The antibody covered a patch on the thioredoxin-like protein YdfQ, from Bacillales, where a glutamate-rich helix ran into a loop bearing leucine, isoleucine and phenylalanine. Neighbouring loops added two arginines and a second phenylalanine. All structures were predictions, and each effect came from comparing computed interfaces, not from measurement.

The target sequence: MKKVHELTTIKMTEEFLQNHALSFLFVSRPDCSVCHAVLPKLRELLDKYPQIHLGHIDASKVEEVAEKFLIFTVPIMLLMIEGKEYIREDRFVRFDQLEEKLDQIYEMYTE

The starting Fv, numbered sequentially along each chain: VH: QVQLVQSGAEVKKPGASVKVSCKAFGYNFTSHMIHWVRQAPGQGLEWVGWITPKYGKTNYAQKFQGRVTMTRDTSISTAYMELSRLRSDDTAVYYCARFASGYGAYDIWGQGTMVTVSS VL: DIQMTQSPSSVSASVGDRVTIACRASESIGDVLNWYQQRPGKAPQLLIYAADTLESGVPSRFSGSGSGTDFTLTINSLQPEDFATYYCQQQLGEYATFGGGTKLEIK

At the outset, heavy Met33, Trp50 and Phe99 and light Gln91 and Glu94 surrounded target Phe72, while heavy Gly102 and Gly104 hydrogen-bonded to its backbone. CDR-H1 and CDR-H2 met the helix around target Glu67, and light Asp31 formed a salt bridge with target Arg91.

The first variant paired heavy Ser31Thr with heavy Met33Phe, and predicted binding was stronger. In CDR-H1, Phe33 kept the methionine's contacts with target Glu67, Leu70 and Phe72 and reached Ala66 as well. Thr31, like the serine, only grazed the helix, and heavy Tyr103 gained a hydrogen bond to target Arg29. The ring probably filled the space between helix and loop more fully, though its contribution was not isolated. Both mutations entered the running best.

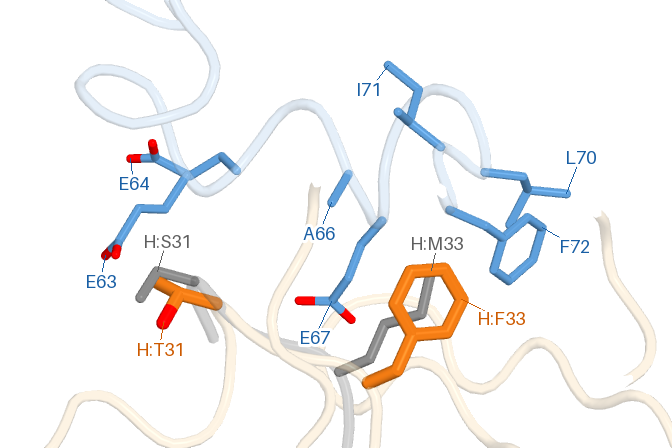
Heavy Met33Phe and Ser31Thr are shown with old side chains in gray, new ones in orange, and target residues including Ala66, Glu67, Leu70 and Phe72 in blue. Throughout, dashed lines are the polar contacts of just the one model drawn; the discussion ignores those that don't recur across predictions.

Heavy Trp50Thr with light Gly93Phe gave a large predicted loss. The CDR-H2 tryptophan had lain against target Leu70 and Phe72, whereas threonine made no lasting contact. Light Phe93, in CDR-L3, merely brushed target Phe72 and Asp90. New hydrogen bonds appeared to target Glu67 and Ile71, but others went, including the backbone bond from heavy Gly104 to target Phe72. Removing the indole likely opened one wall of the pocket around that residue. Neither mutation was kept.

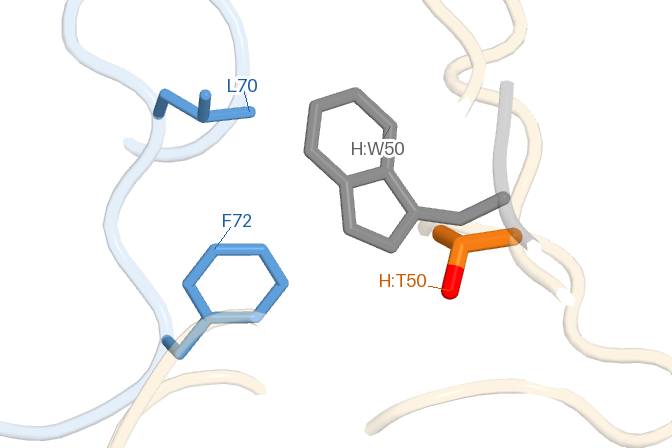
Heavy Trp50Thr is shown beside target Leu70 and Phe72.

Light Leu92Asp and Gly93Thr, both in CDR-L3, left predicted binding about the same. Leu92 had touched target Phe92 and bonded through its backbone to target Thr73; aspartate did neither, and Thr93 stayed as marginal as the glycine. Target Arg91 lost its salt bridge to light Asp31 but picked up contacts with light Ile29 and Val32, so rearrangement at this edge may have offset the losses. The running best was unchanged.

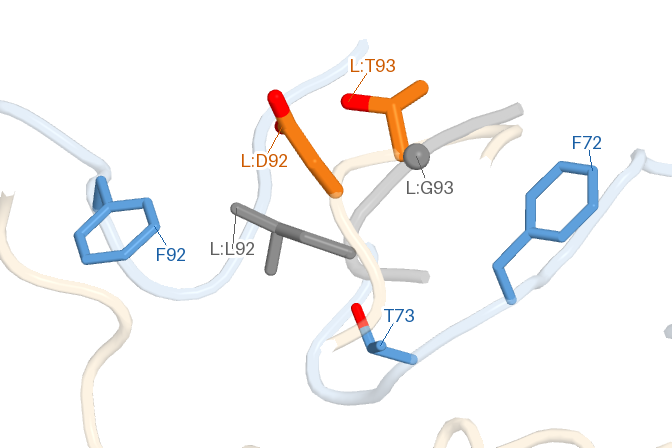
Light Leu92Asp and Gly93Thr appear with target Phe72, Thr73 and Phe92.

A variant carrying heavy Phe99Leu and light Glu94Pro ranked better. These positions, in CDR-H3 and CDR-L3, rested against target Phe72 both before and after. The new contacts lay on the helix, where heavy Thr31 settled against target Glu63 and Glu64 and heavy His32 hydrogen-bonded to Glu63. Leucine may have accommodated the target's ring more easily, and proline may have stiffened its loop while removing a charge from a nonpolar pocket. The two were carried forward together.

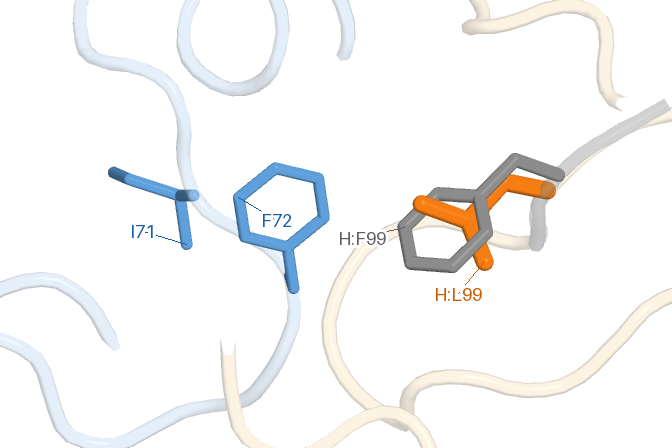
Heavy Phe99Leu is drawn next to target Ile71 and Phe72.

With light Ser28Trp and Gln91Phe, predicted binding was much weaker. Light residue 28, in CDR-L1, still contacted target Phe92, and light residue 91, in CDR-L3, still contacted target Phe72, so the local contacts explained little. Farther away, heavy Thr31 and His32 lost interactions with target Glu63, Glu64 and Glu67. Perhaps the added bulk shifted the heavy chain on the helix. The pair was dropped.

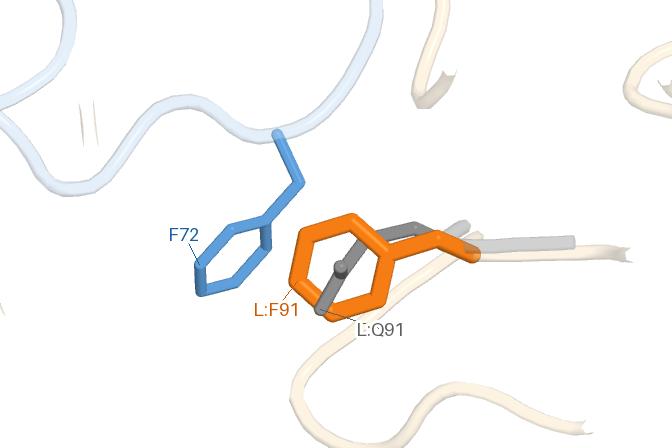
Light Gln91Phe is shown with target Phe72.

Heavy Phe33Arg with heavy Ser101Arg ranked far worse. Phe33 had spanned target Ala66, Glu67, Leu70 and Phe72, and the backbone of Ser101, in CDR-H3, had bonded to target Arg29. The variant could not be placed reliably on the target, leaving its contacts unknown. Despite the nearby glutamates, one arginine would have brought charge against hydrophobic side chains and the other might have been repelled by target Arg29. The running best stood.

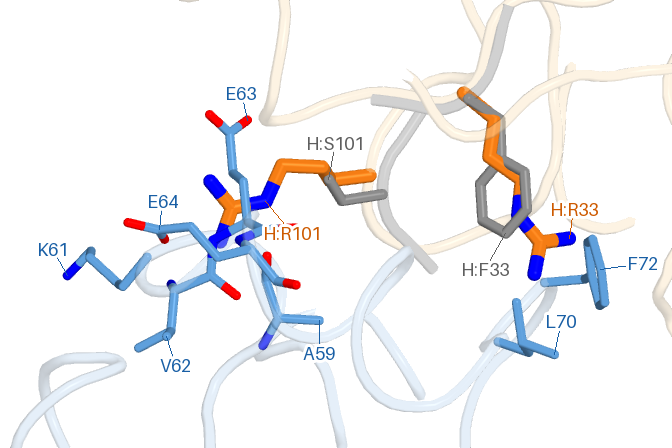
Heavy Phe33Arg and Ser101Arg are laid onto the earlier design's pose, near target residues including Glu63, Glu64, Leu70 and Phe72.

Heavy Thr52Tyr plus light Gly30Leu was predicted to weaken binding greatly. Thr52, in CDR-H2, had sat against target Glu67, while Gly30, in CDR-L1, had skimmed target Arg91 and Phe92. No dependable binding geometry emerged. Both replacements were much larger, so crowding at either site was plausible, and neither was retained.

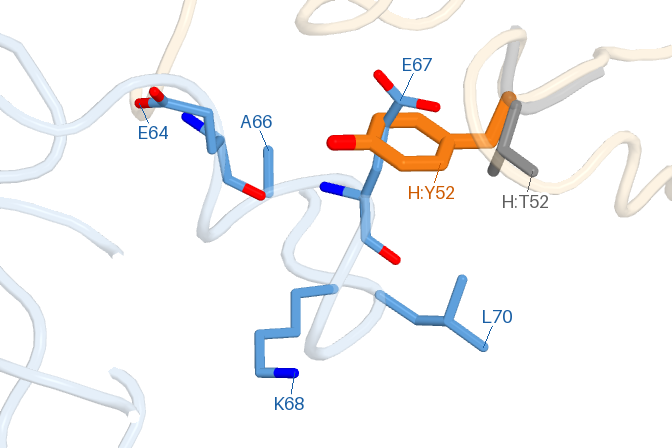
Heavy Thr52Tyr is superimposed on the earlier design's pose, with target Glu64, Ala66, Glu67, Lys68 and Leu70.

In CDR-H3, heavy Ala100Asn and Gly102Leu produced a predicted gain. Gly102 had made a backbone hydrogen bond with target Val74; the leucine instead bonded through its backbone to target Arg29 and lay against Arg29, Ala59 and Ser60. Asn100 just reached target Phe72, where alanine had made no stable contact. Heavy Ser101 switched its hydrogen bonding from target Arg29 to the Ile71 backbone, and some CDR-H1 contacts with the helix lapsed. Extra surface buried by the leucine seemed a reasonable explanation, although the asparagine could also have shaped the loop. Both joined the running best.

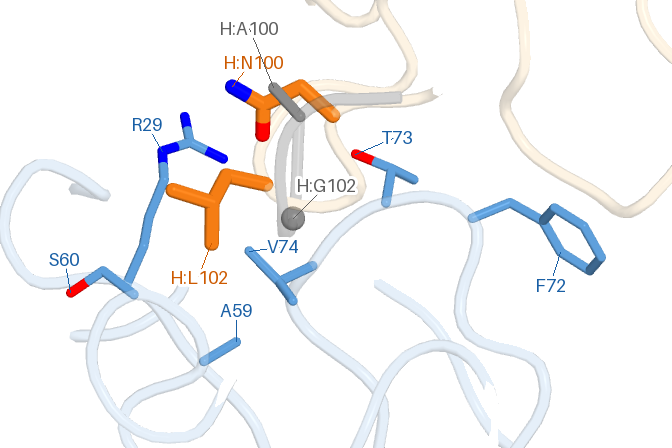
Heavy Gly102Leu and Ala100Asn appear among target Arg29, Ala59, Ser60, Phe72, Thr73 and Val74.

Heavy Asn28Thr and light Tyr95Val made no appreciable difference to the ranking. Neither position, in CDR-H1 and CDR-L3 respectively, engaged the target consistently before or after, which probably accounted for the neutral result. The original residues stayed.

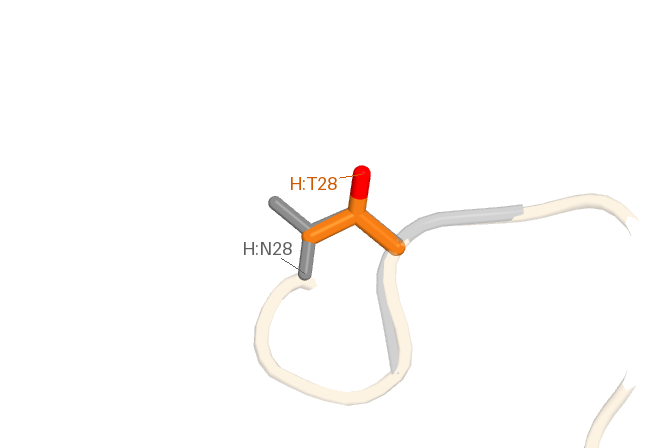
Heavy Asn28Thr is shown with no target residue near enough to draw.

Heavy Leu99Phe and Leu102Gly, which restored two starting residues, brought a large predicted loss. Phe99 still met target Phe72, but Gly102 gave up the packing against target Arg29, Ala59 and Ser60 and made only glancing contacts. Heavy Thr31 lost its hold on target Glu63 and Glu67, and heavy Ser101 traded its bond to target Ile71 for contact with Phe72. Because heavy Asn100 and light Pro94 were still present, at least one leucine evidently mattered in this background. Both leucines remained in the running best.

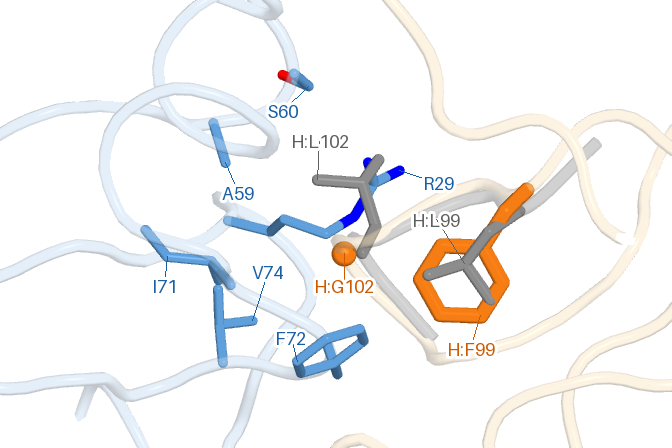
Heavy Leu102Gly and Leu99Phe are drawn with target Arg29, Ala59, Ser60, Ile71, Phe72 and Val74.

When heavy Asn100Tyr was combined with heavy Gly104Asp, predicted binding became far weaker. Asn100 had been at the fringe of target Phe72, and Gly104 had paired with that residue backbone to backbone. The new complex was too uncertain to interpret. Such a close main-chain approach may have left no room for a charged side chain, or the tyrosine may have distorted CDR-H3. The variant was set aside.

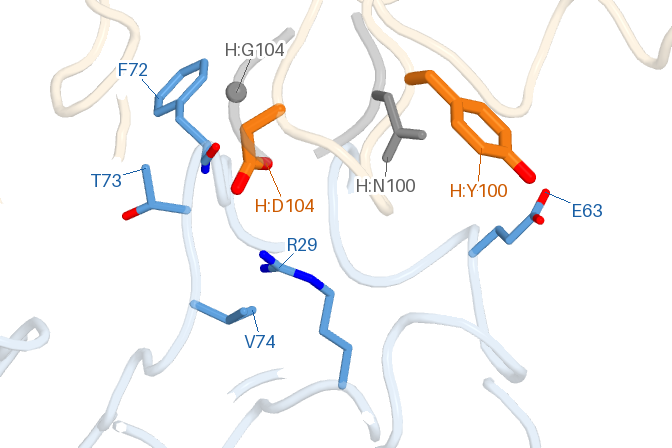
Heavy Gly104Asp and Asn100Tyr are shown with target Arg29, Glu63, Phe72, Thr73 and Val74.

The variant with heavy Trp50Ile and Tyr103Glu ranked much worse. It removed the indole that covered target Leu70 and Phe72 and the CDR-H3 ring that leaned on target Arg29, and it had no trustworthy placement. Glutamate might in principle have paired with the arginine, but any such benefit was insufficient. As with threonine earlier, isoleucine was possibly too small to replace the tryptophan, though neither was tested alone. Both aromatic residues were retained.

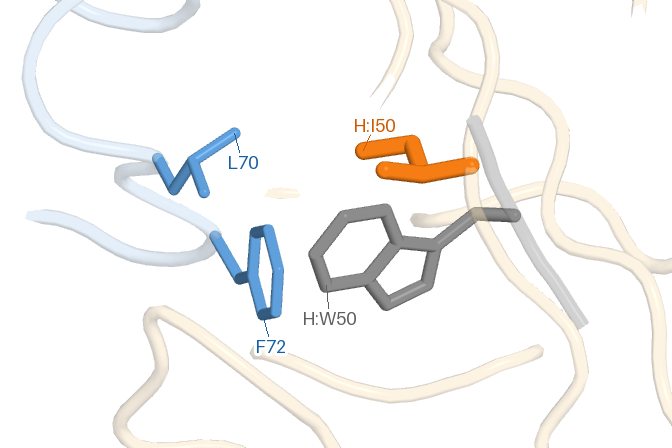
Heavy Trp50Ile appears beside target Leu70 and Phe72.

Heavy Thr52Asp and light Gln91Thr were together predicted to weaken binding sharply. The original residues had contacted target Glu67 and Phe72 respectively, and their replacements could not be located with confidence. Aspartate would have faced a like charge on the helix, while a shorter side chain at light 91 might have left a gap beside the target's ring. Neither went forward.

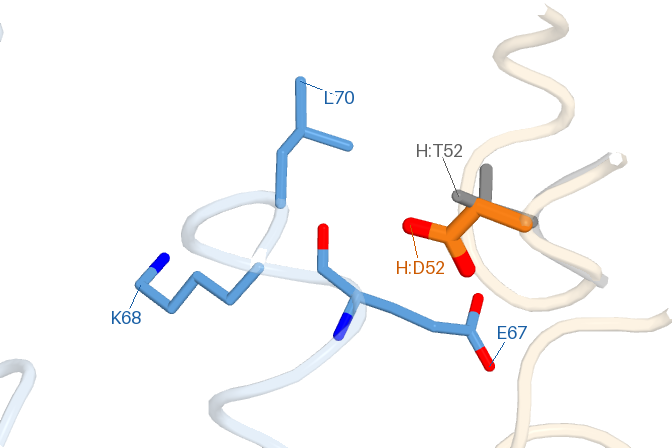
Heavy Thr52Asp is overlaid on the earlier design's pose, beside target Glu67, Lys68 and Leu70.

For heavy Thr52Tyr with heavy Pro53Tyr, the predicted loss was large. Thr52 had pressed against target Glu67 and Pro53 had lightly touched it, but the variant's orientation was unresolved. Two adjacent rings may have crowded the helix, and losing the proline could have altered the CDR-H2 turn. The running best stayed as it was.

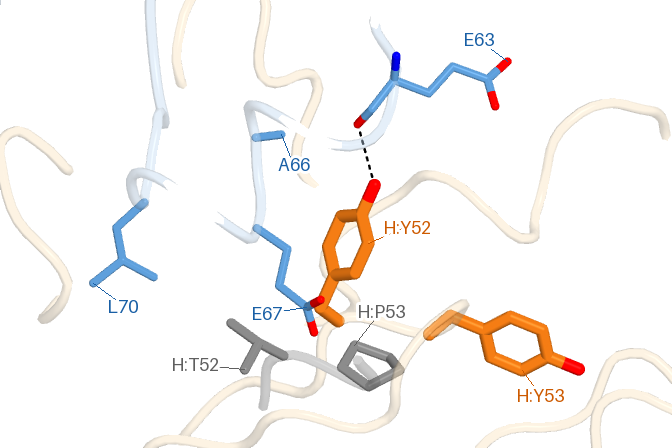
Heavy Thr52Tyr and Pro53Tyr are drawn with target Glu63, Ala66, Glu67 and Leu70.

Heavy Thr52Ser with light Gln91Trp ranked far worse. The fate of their respective contacts with target Glu67 and Phe72 was unclear, as no convincing complex was predicted. Serine removed only a methyl group, which made an overfilled pocket at light 91 a tempting explanation. Yet every variant that altered heavy Thr52 had fared badly, so its small, branched shape may have mattered too. The mutations were discarded.

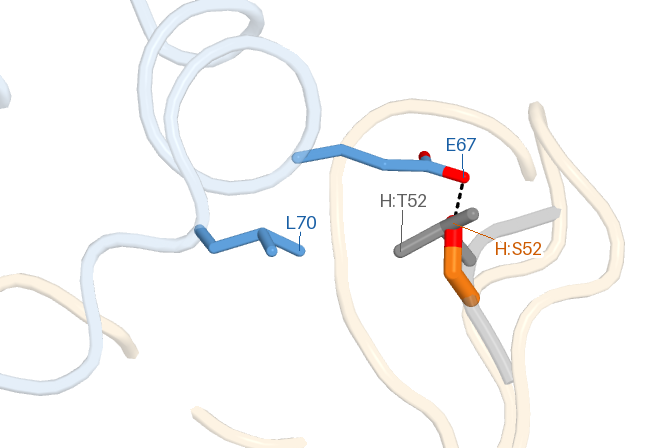
Heavy Thr52Ser is shown next to target Glu67 and Leu70.

The overall best design carried heavy Ser31Thr, Met33Phe, Phe99Leu, Ala100Asn and Gly102Leu, together with light Glu94Pro. It ranked far better than the start, and its interface was predicted with confidence.

Its sequence: VH: QVQLVQSGAEVKKPGASVKVSCKAFGYNFTTHFIHWVRQAPGQGLEWVGWITPKYGKTNYAQKFQGRVTMTRDTSISTAYMELSRLRSDDTAVYYCARLNSLYGAYDIWGQGTMVTVSS VL: DIQMTQSPSSVSASVGDRVTIACRASESIGDVLNWYQQRPGKAPQLLIYAADTLESGVPSRFSGSGSGTDFTLTINSLQPEDFATYYCQQQLGPYATFGGGTKLEIK

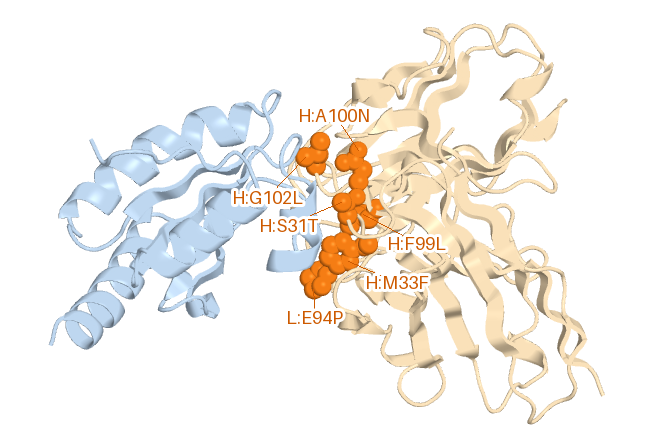
The whole final complex is shown with the target in pale blue, the binder in pale orange, and side chains that differ from the start as orange spheres.

Above all, the predictions favored a close-fitting, uncharged pocket around target Phe72. Aromatic residues at heavy 33 and 50 covered both it and target Leu70, with heavy Leu99, light Gln91 and light Pro94 completing the lining and heavy Gly104 pairing with the target backbone. On the helix, they favored heavy Thr52 and Tyr55 against target Glu67, which also accepted backbone hydrogen bonds from heavy 31, 32 and 54. Beside target Arg29, the preferred arrangement was a leucine at heavy 102 and a tyrosine at heavy 103. Light 92 and the salt bridge to target Arg91 appeared more negotiable, as did heavy 28 and light 95.

Because mutations came in pairs, what to avoid at any single position remained an inference. The predictions disfavored variants that shrank heavy Trp50, put charge at heavy 33, 101, 103 or 104, or replaced heavy Thr52 or light Gln91 with either larger or smaller residues. They favored preserving that core and extending nonpolar contact from it, toward target Ala66 on the helix and toward Arg29, Ala59 and Ser60 in the loops.